# Designing a minibinder for a Cryobacterium DUF4913 protein

The target is a DUF4913 domain-containing protein from Cryobacterium.

Target sequence: MAEYDDHGSPVGDEETIDVRQMFLDWLTNHLSTVEVIGTKPTPWCTQWWLHPEVVARFKALWQASMQADASVMDGDAGAVSSWWINHWDRHAATIFDSTNGPFRDCDADQGHLHRRKDKLAGVIPITLPTEDMPL

Starting binder: GLSPAEIEAKMRQLAAAVVDGELTAGAAKYILLLLYKKHGIKVSKEEKEKAFRKLERFIREAAERAERERRQQ

Computed backbone of the complex, before any changes:
Amino acid sequence: MAEYDDHGSPVGDEETIDVRQMFLDWLTNHLSTVEVIGTKPTPWCTQWWLHPEVVARFKALWQASMQADASVMDGDAGAVSSWWINHWDRHAATIFDSTNGPFRDCDADQGHLHRRKDKLAGVIPITLPTEDMPL
Amino acid sequence: GLSPAEIEAKMRQLAAAVVDGELTAGAAKYILLLLYKKHGIKVSKEEKEKAFRKLERFIREAAERAERERRQQ
Repeated sequence: MAEYDDHGSPVGDEETIDVRQMFLDWLTNHLSTVEVIGTKPTPWCTQWWLHPEVVARFKALWQASMQADASVMDGDAGAVSSWWINHWDRHAATIFDSTNGPFRDCDADQGHLHRRKDKLAGVIPITLPTEDMPL
Repeated sequence: GLSPAEIEAKMRQLAAAVVDGELTAGAAKYILLLLYKKHGIKVSKEEKEKAFRKLERFIREAAERAERERRQQ
């Protein structure tokens, strides 16, 4: 019988720890429990993994949630509450912002960047200073 | 339960994941505790600390190996 925790799927199958599946299981469970206040469905993308910033933010949240659980086990009863306030709330405000967030042009039914014509949104046109410019 | 060799194999997997950027060291330590729980291994506070130090050593060794391999390529 597989044993599950708050941070993902069972640890490994036979000889392998499946870090990717642990993350995906955590994410699925977490997103199924959160509520986003509003009059419309929460902005979402059926191919959310095509947003590297979102993937990075979800992975960071996952890692921090495990550390928070460990801190509670060591007697810091407020660590998980701090995780919600200082980590989840802030990332969620960015990720699910219907106007300026990474999913703003995506649709939960129609797909990734459905509302974009050029498919180039989100690219920062970085330039570099010349060698003689002080930093 | 797990044999000592199996535990070390799992620690090496976790260390590789840390070096590859898939886990933080803290997350790897927590996953190690979950592995003990799954296999019915009860650990004292002292055994937990020993296991964490050993995992930290494996992480350092894996990072050193990865650096040596980059230099040789």

All structures and outcomes here are computed predictions, not measurements.

## Step 1: I31Q

Binder I31, in helix 2, rests against target M22 and M66. Is the I31Q variant a stronger binder than the starting design?

Prediction: No, far weaker. No reliable binding pose emerges, probably because a polar amide suits the greasy methionines poorly.

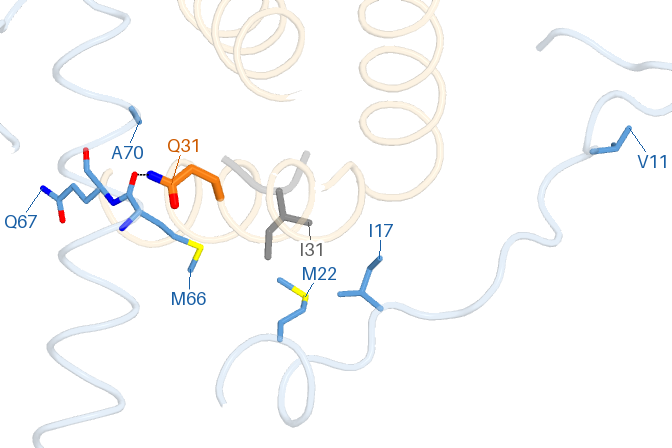
I31Q near target I17, M22 and M66, with the old side chain gray, the new orange and target residues blue. These views use one predicted model apiece and draw its polar contacts as dashes; the description keeps to bonds found in a majority of the models.

## Step 2: L14N

In helix 1, binder L14 touches target I17. Would the L14N variant outcompete the starting design?

Prediction: No, it would plausibly lose badly. Its placement becomes uncertain, suggesting that I17 needs a nonpolar partner here.

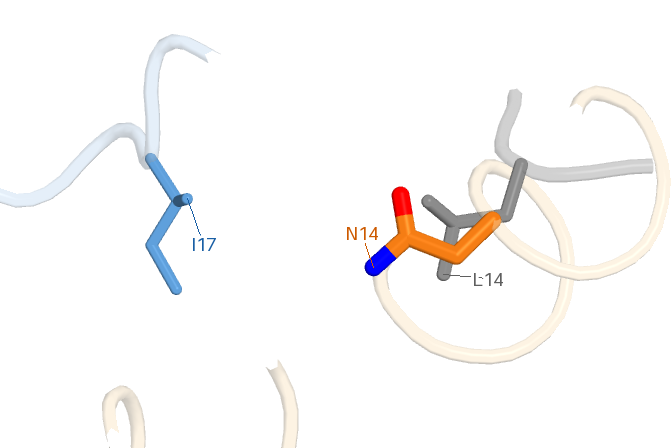
L14N beside target I17.

## Step 3: L14K/E22Q/L23K/L35A

Binder L14 meets target I17, loop residue E22 hydrogen-bonds through its backbone to target Q63, and L23 covers target V19 and W62. L35, in helix 2, has no lasting contact. With these swaps, does the binder hold on as well?

Prediction: No, far less well. No clear pose forms. Lysines facing hydrophobic residues are likely culprits, though no swap is isolated.

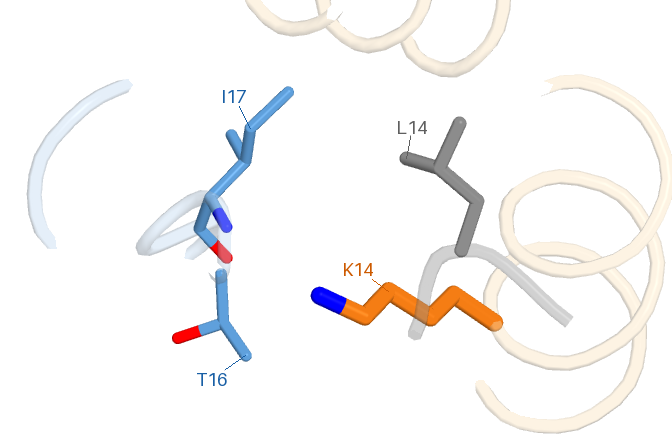
L14K near target T16 and I17.

## Step 4: E22I

Consider E22I, where the binder's backbone bonds to target Q63. Does it raise, lower or preserve binding?

Prediction: It lowers it. The pose becomes unreliable, which the old contact does not explain, since isoleucine offers the same backbone.

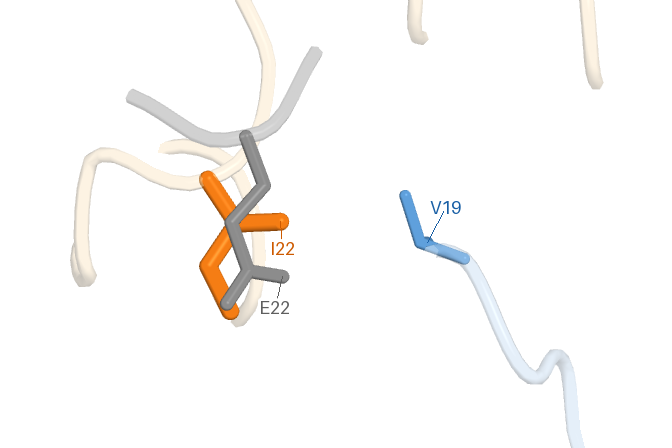
E22I beside target V19.

## Step 5: K10F

Binder K10, in helix 1, lies against target E15 and I17 and bonds to the E15 backbone. With K10F, would binding get stronger?

Prediction: Yes, it would, making this the best design so far. F10 keeps both neighbors without the hydrogen bond, and its ring probably suits nonpolar I17. Binder Q13 now bonds to the E15 backbone, while Y30 and L33 reach target M73.

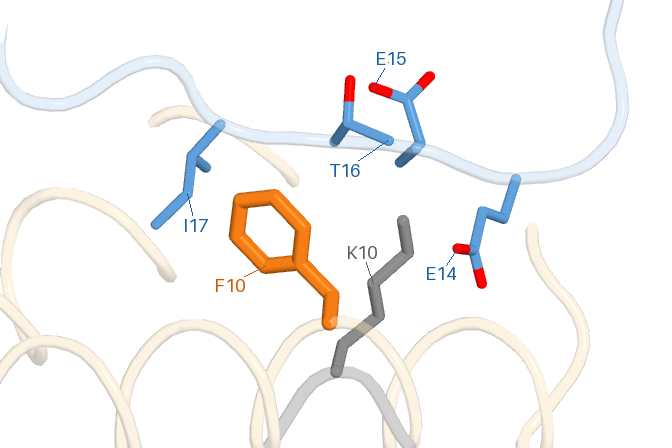
K10F along target E14, E15, T16 and I17.

## Step 6: F10N/Q13M

Binder F10 touches target E15 and I17. Nearby Q13 bonds to both their backbones and leans on target T16 and I17. Is the effect of F10N/Q13M on affinity positive, negative or null?

Prediction: Negative. N10 takes over the backbone bonds and meets T16 and I17, while M13 touches only T16. The relocated bonds may not compensate for the missing ring.

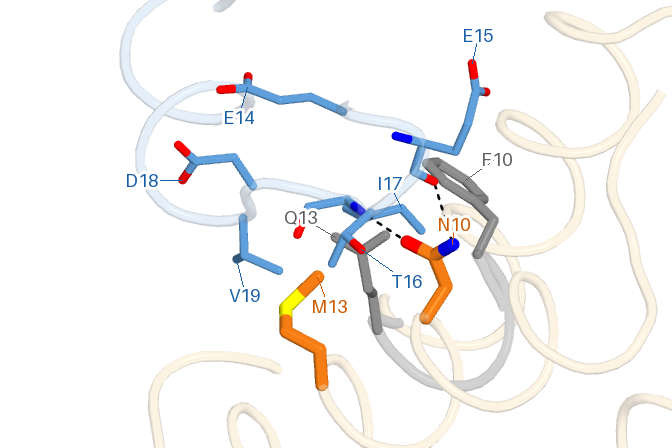
F10N and Q13M near target E15, T16 and I17.

## Step 7: F10Q/E22Q/Y30R/L33V

In helix 2, binder Y30 spans target M66, D69, A70 and M73, and L33 also meets M73. F10 touches target E15 and I17, and E22 bonds to target Q63. Is this variant stronger than the best design so far?

Prediction: No, far weaker. It finds no dependable pose, perhaps because two aromatic contacts give way to polar side chains.

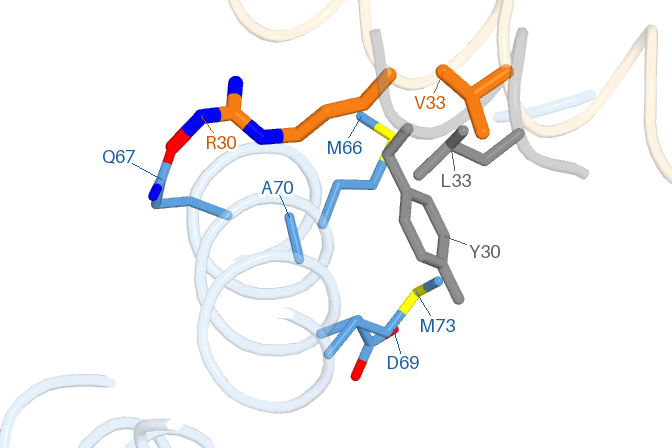
Y30R and L33V facing target M66, D69, A70 and M73.

## Step 8: L14W/L23W/A27W/H39Y

Binder L14 grazes target I17, and L23 covers target V19 and W62. In helix 2, A27 meets target M66 and H39 hydrogen-bonds to target E15. Would this variant outcompete the best design so far?

Prediction: No, it would plausibly lose by a wide margin. Its position is unresolved, and three tryptophans may overcrowd the interface.

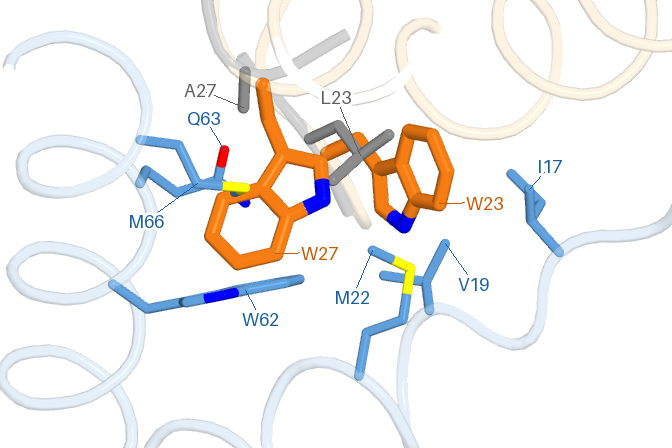
A27W and L23W, laid onto the earlier design's pose, near target V19, W62 and M66.

## Step 9: A9M/L35F

Binder A9, in helix 1, brushes target E14, and L35 now rests on target E15. Does A9M/L35F hold on as well as before?

Prediction: No, less well. M9 finds no steady partner, F35 only skims E15, and binder F10 loses E15 while Y30 and L33 lose target M73. The added bulk may disturb neighboring contacts.

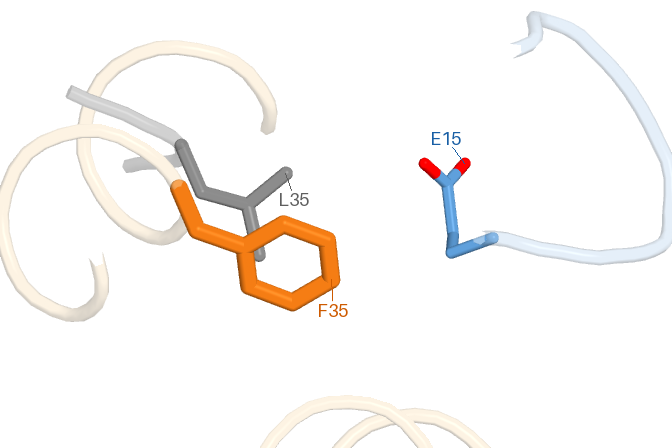
L35F beside target E15.

## Step 10: A9N/A27G

Binder A9 grazes target E14, and A27 sits against target M66. Does A9N/A27G raise, lower or preserve binding?

Prediction: It preserves it, and the swaps are not kept. N9 brushes target E15, and G27 skims target Q63 and M66. The methyl of A27 appears dispensable.

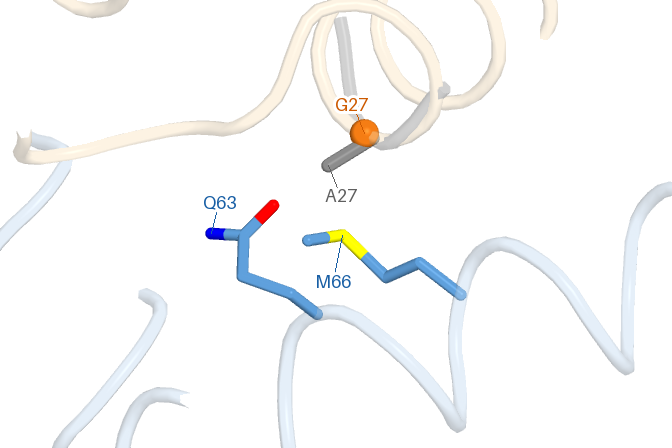
A27G near target Q63 and M66.

## Step 11: F10L/Q13R/H39N/K54I

Binder F10, Q13 and H39 all engage the target loop around E15, whereas K54, in helix 3, has no regular partner. With these swaps, would binding get stronger?

Prediction: No, it would weaken sharply. No trustworthy pose remains, possibly because several contacts with one loop change together.

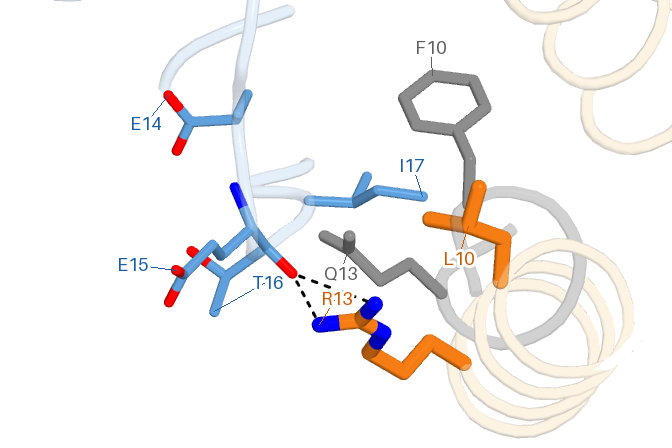
F10L and Q13R near target E15, T16 and I17.

## Step 12: T24L/G26P/A27G/L33T

Binder loop residue T24 bonds to target Q63 through both backbone and side chain. In helix 2, G26 has no steady contact, while A27 and L33 touch target M66 and M73, respectively. Is the effect of these swaps on affinity positive, negative or null?

Prediction: Positive, and all four carry forward. L24 still lies against Q63 and keeps the backbone bond. P26 brushes target Q67, G27 skims Q63 and M66, and T33 leaves M73. Binder E6 and E22 gain contacts with target D13 and V19, respectively. Proline may steady the start of the helix, but no single swap can be credited.

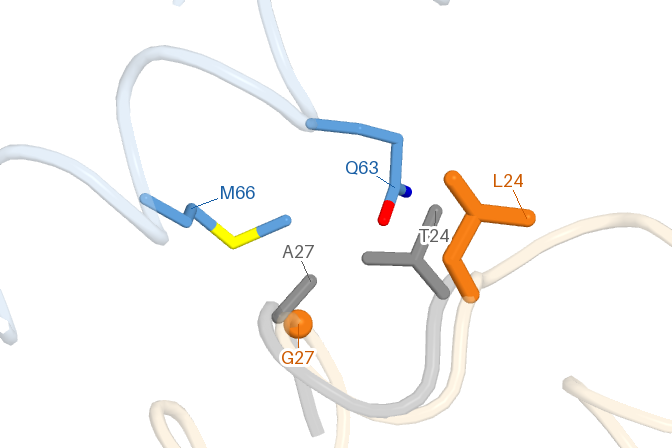
T24L and A27G beside target Q63 and M66.

## Step 13: L14R/L24G

Binder L14 lightly touches target I17, and L24 holds target Q63. Is L14R/L24G stronger than the best design so far?

Prediction: No, far weaker, with no settled pose. Position 14 again seems to reject polarity, though glycine may also loosen the loop.

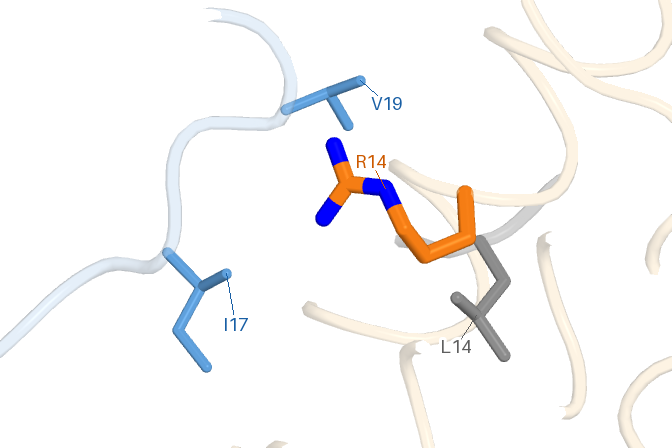
L14R near target I17 and V19.

## Step 14: I41V

Binder I41 sits in a loop without a steady target contact. Would I41V outcompete the best design so far?

Prediction: Plausibly not; they look evenly matched, and I41 stays. Valine also lacks a partner, so the missing carbon probably matters little.

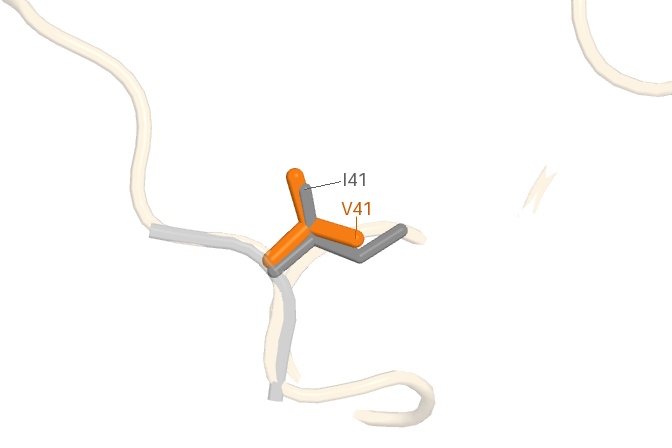
I41V, with no target residue close enough to draw.

## Step 15: A9L/H39R

Binder A9 now has no lasting contact, while H39 presses on target E15 and hydrogen-bonds to it. Does A9L/H39R hold on as well?

Prediction: No, less well. L9 gains no partner, R39 only grazes E15, and the pose shifts, moving binder L35 from target E15 to I17. Histidine's fit may matter more than arginine's favorable charge.

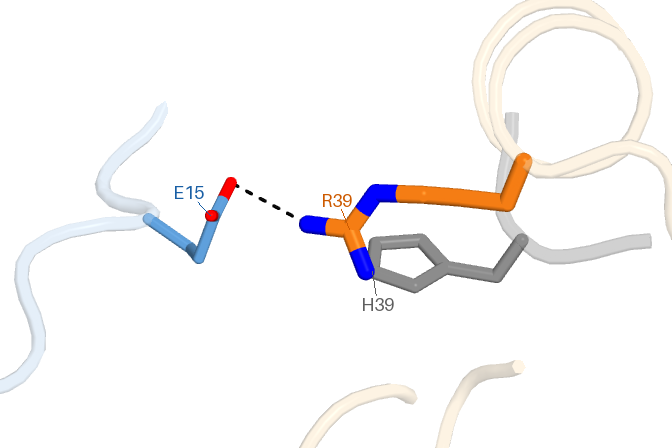
H39R beside target E15.

## Step 16: L24E/I31L

Binder L24 engages target Q63, and I31 nestles among target I17, M22 and M66. Does L24E/I31L raise, lower or preserve binding?

Prediction: It lowers it greatly. E24 retains the Q63 contacts, but L31 loses I17 and binder L23 loses target V19. Leucine's different branching, the new charge or both could be responsible.

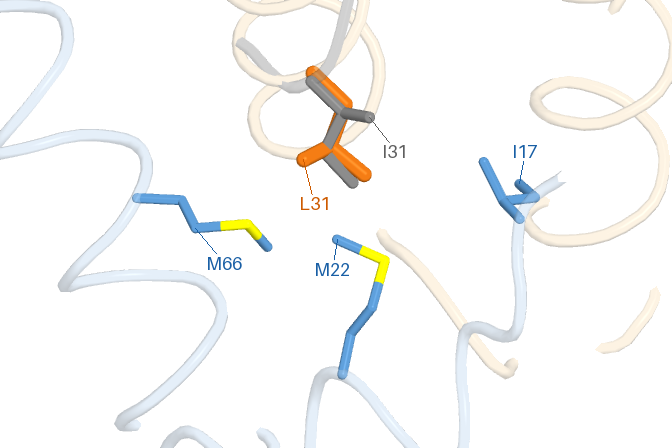
I31L among target I17, M22 and M66.

## Step 17: E6Q/L34M

Binder E6, in helix 1, touches target D13, while L34, in helix 2, has no steady contact. With E6Q/L34M, would binding get stronger?

Prediction: Yes, it would, and both swaps are kept. Q6 hydrogen-bonds to the D13 backbone, and M34 reaches target M73. Removing a negative charge beside an acidic loop and adding a nonpolar contact may both help.

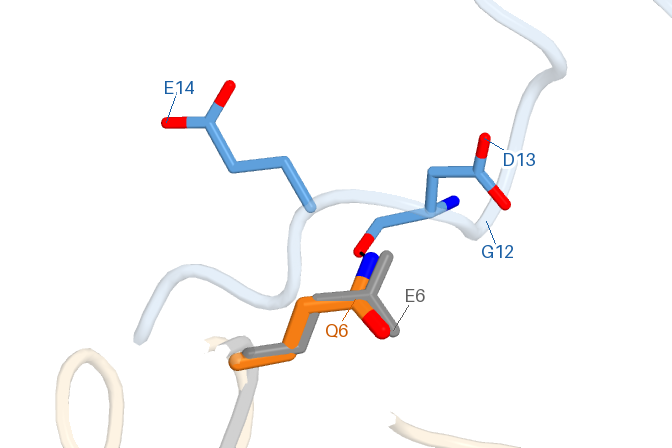
E6Q near target G12, D13 and E14.

## Step 18: R60E

Binder R60, in helix 3, makes no regular target contact. Is the effect of R60E on affinity positive, negative or null?

Prediction: Null, and R60 stays. E60 likewise has no partner and is probably too distant for the charge reversal to matter.

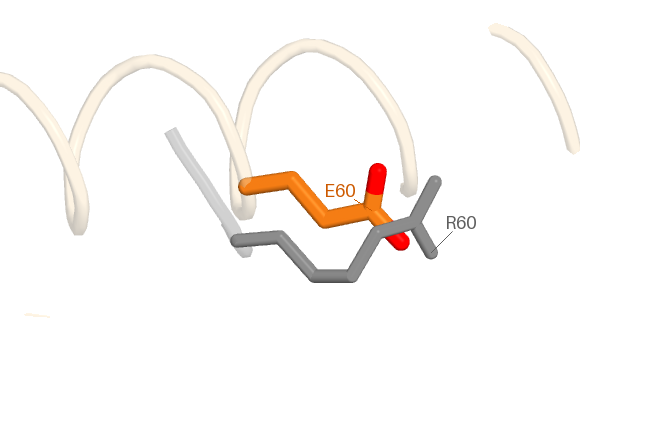
R60E, with no target residue near enough to show.

## The resulting design

The overall best carries E6Q/K10F/T24L/G26P/A27G/L33T/L34M and is predicted to bind far better than the start, with a confidently modelled interface.

Final binder: GLSPAQIEAFMRQLAAAVVDGELLAPGAKYILTMLYKKHGIKVSKEEKEKAFRKLERFIREAAERAERERRQQ

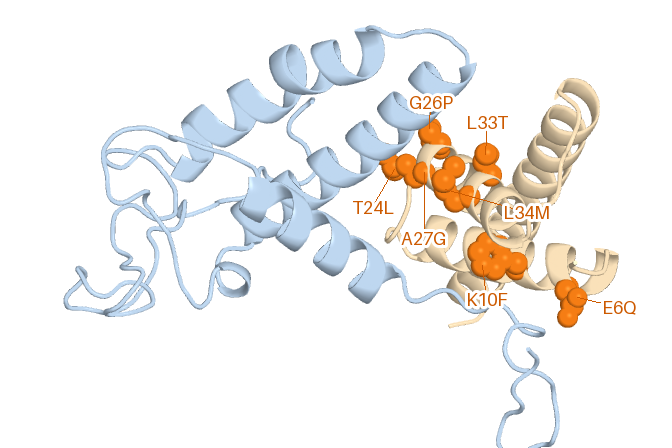
The final complex, with the target pale blue, the binder pale orange and side chains that differ from the start as orange spheres.

## What this target wants

The predictions favor a hydrophobic center: binder L14 on target I17, L23 on target V19 and W62, I31 on target M22 and M66, and Y30 across target M66, D69 and A70. Around it, binder L24, P26 and M34 meet target Q63, Q67 and M73, respectively, though each arrived alongside other swaps. Binder K48 forms a salt bridge with target D74 that no step tests.

Along the target's acidic loop, they favor an aromatic ring at binder position 10, neutral glutamines at 6 and 13 for backbone hydrogen bonds, and L35 and H39 against target E15, which also pairs with binder K38.

They disfavor polar side chains at binder positions 14 and 31, isoleucine at 22, and combinations that crowd or add charge to the center. The swaps tried away from the interface, at 41 and 60, leave predicted binding about the same.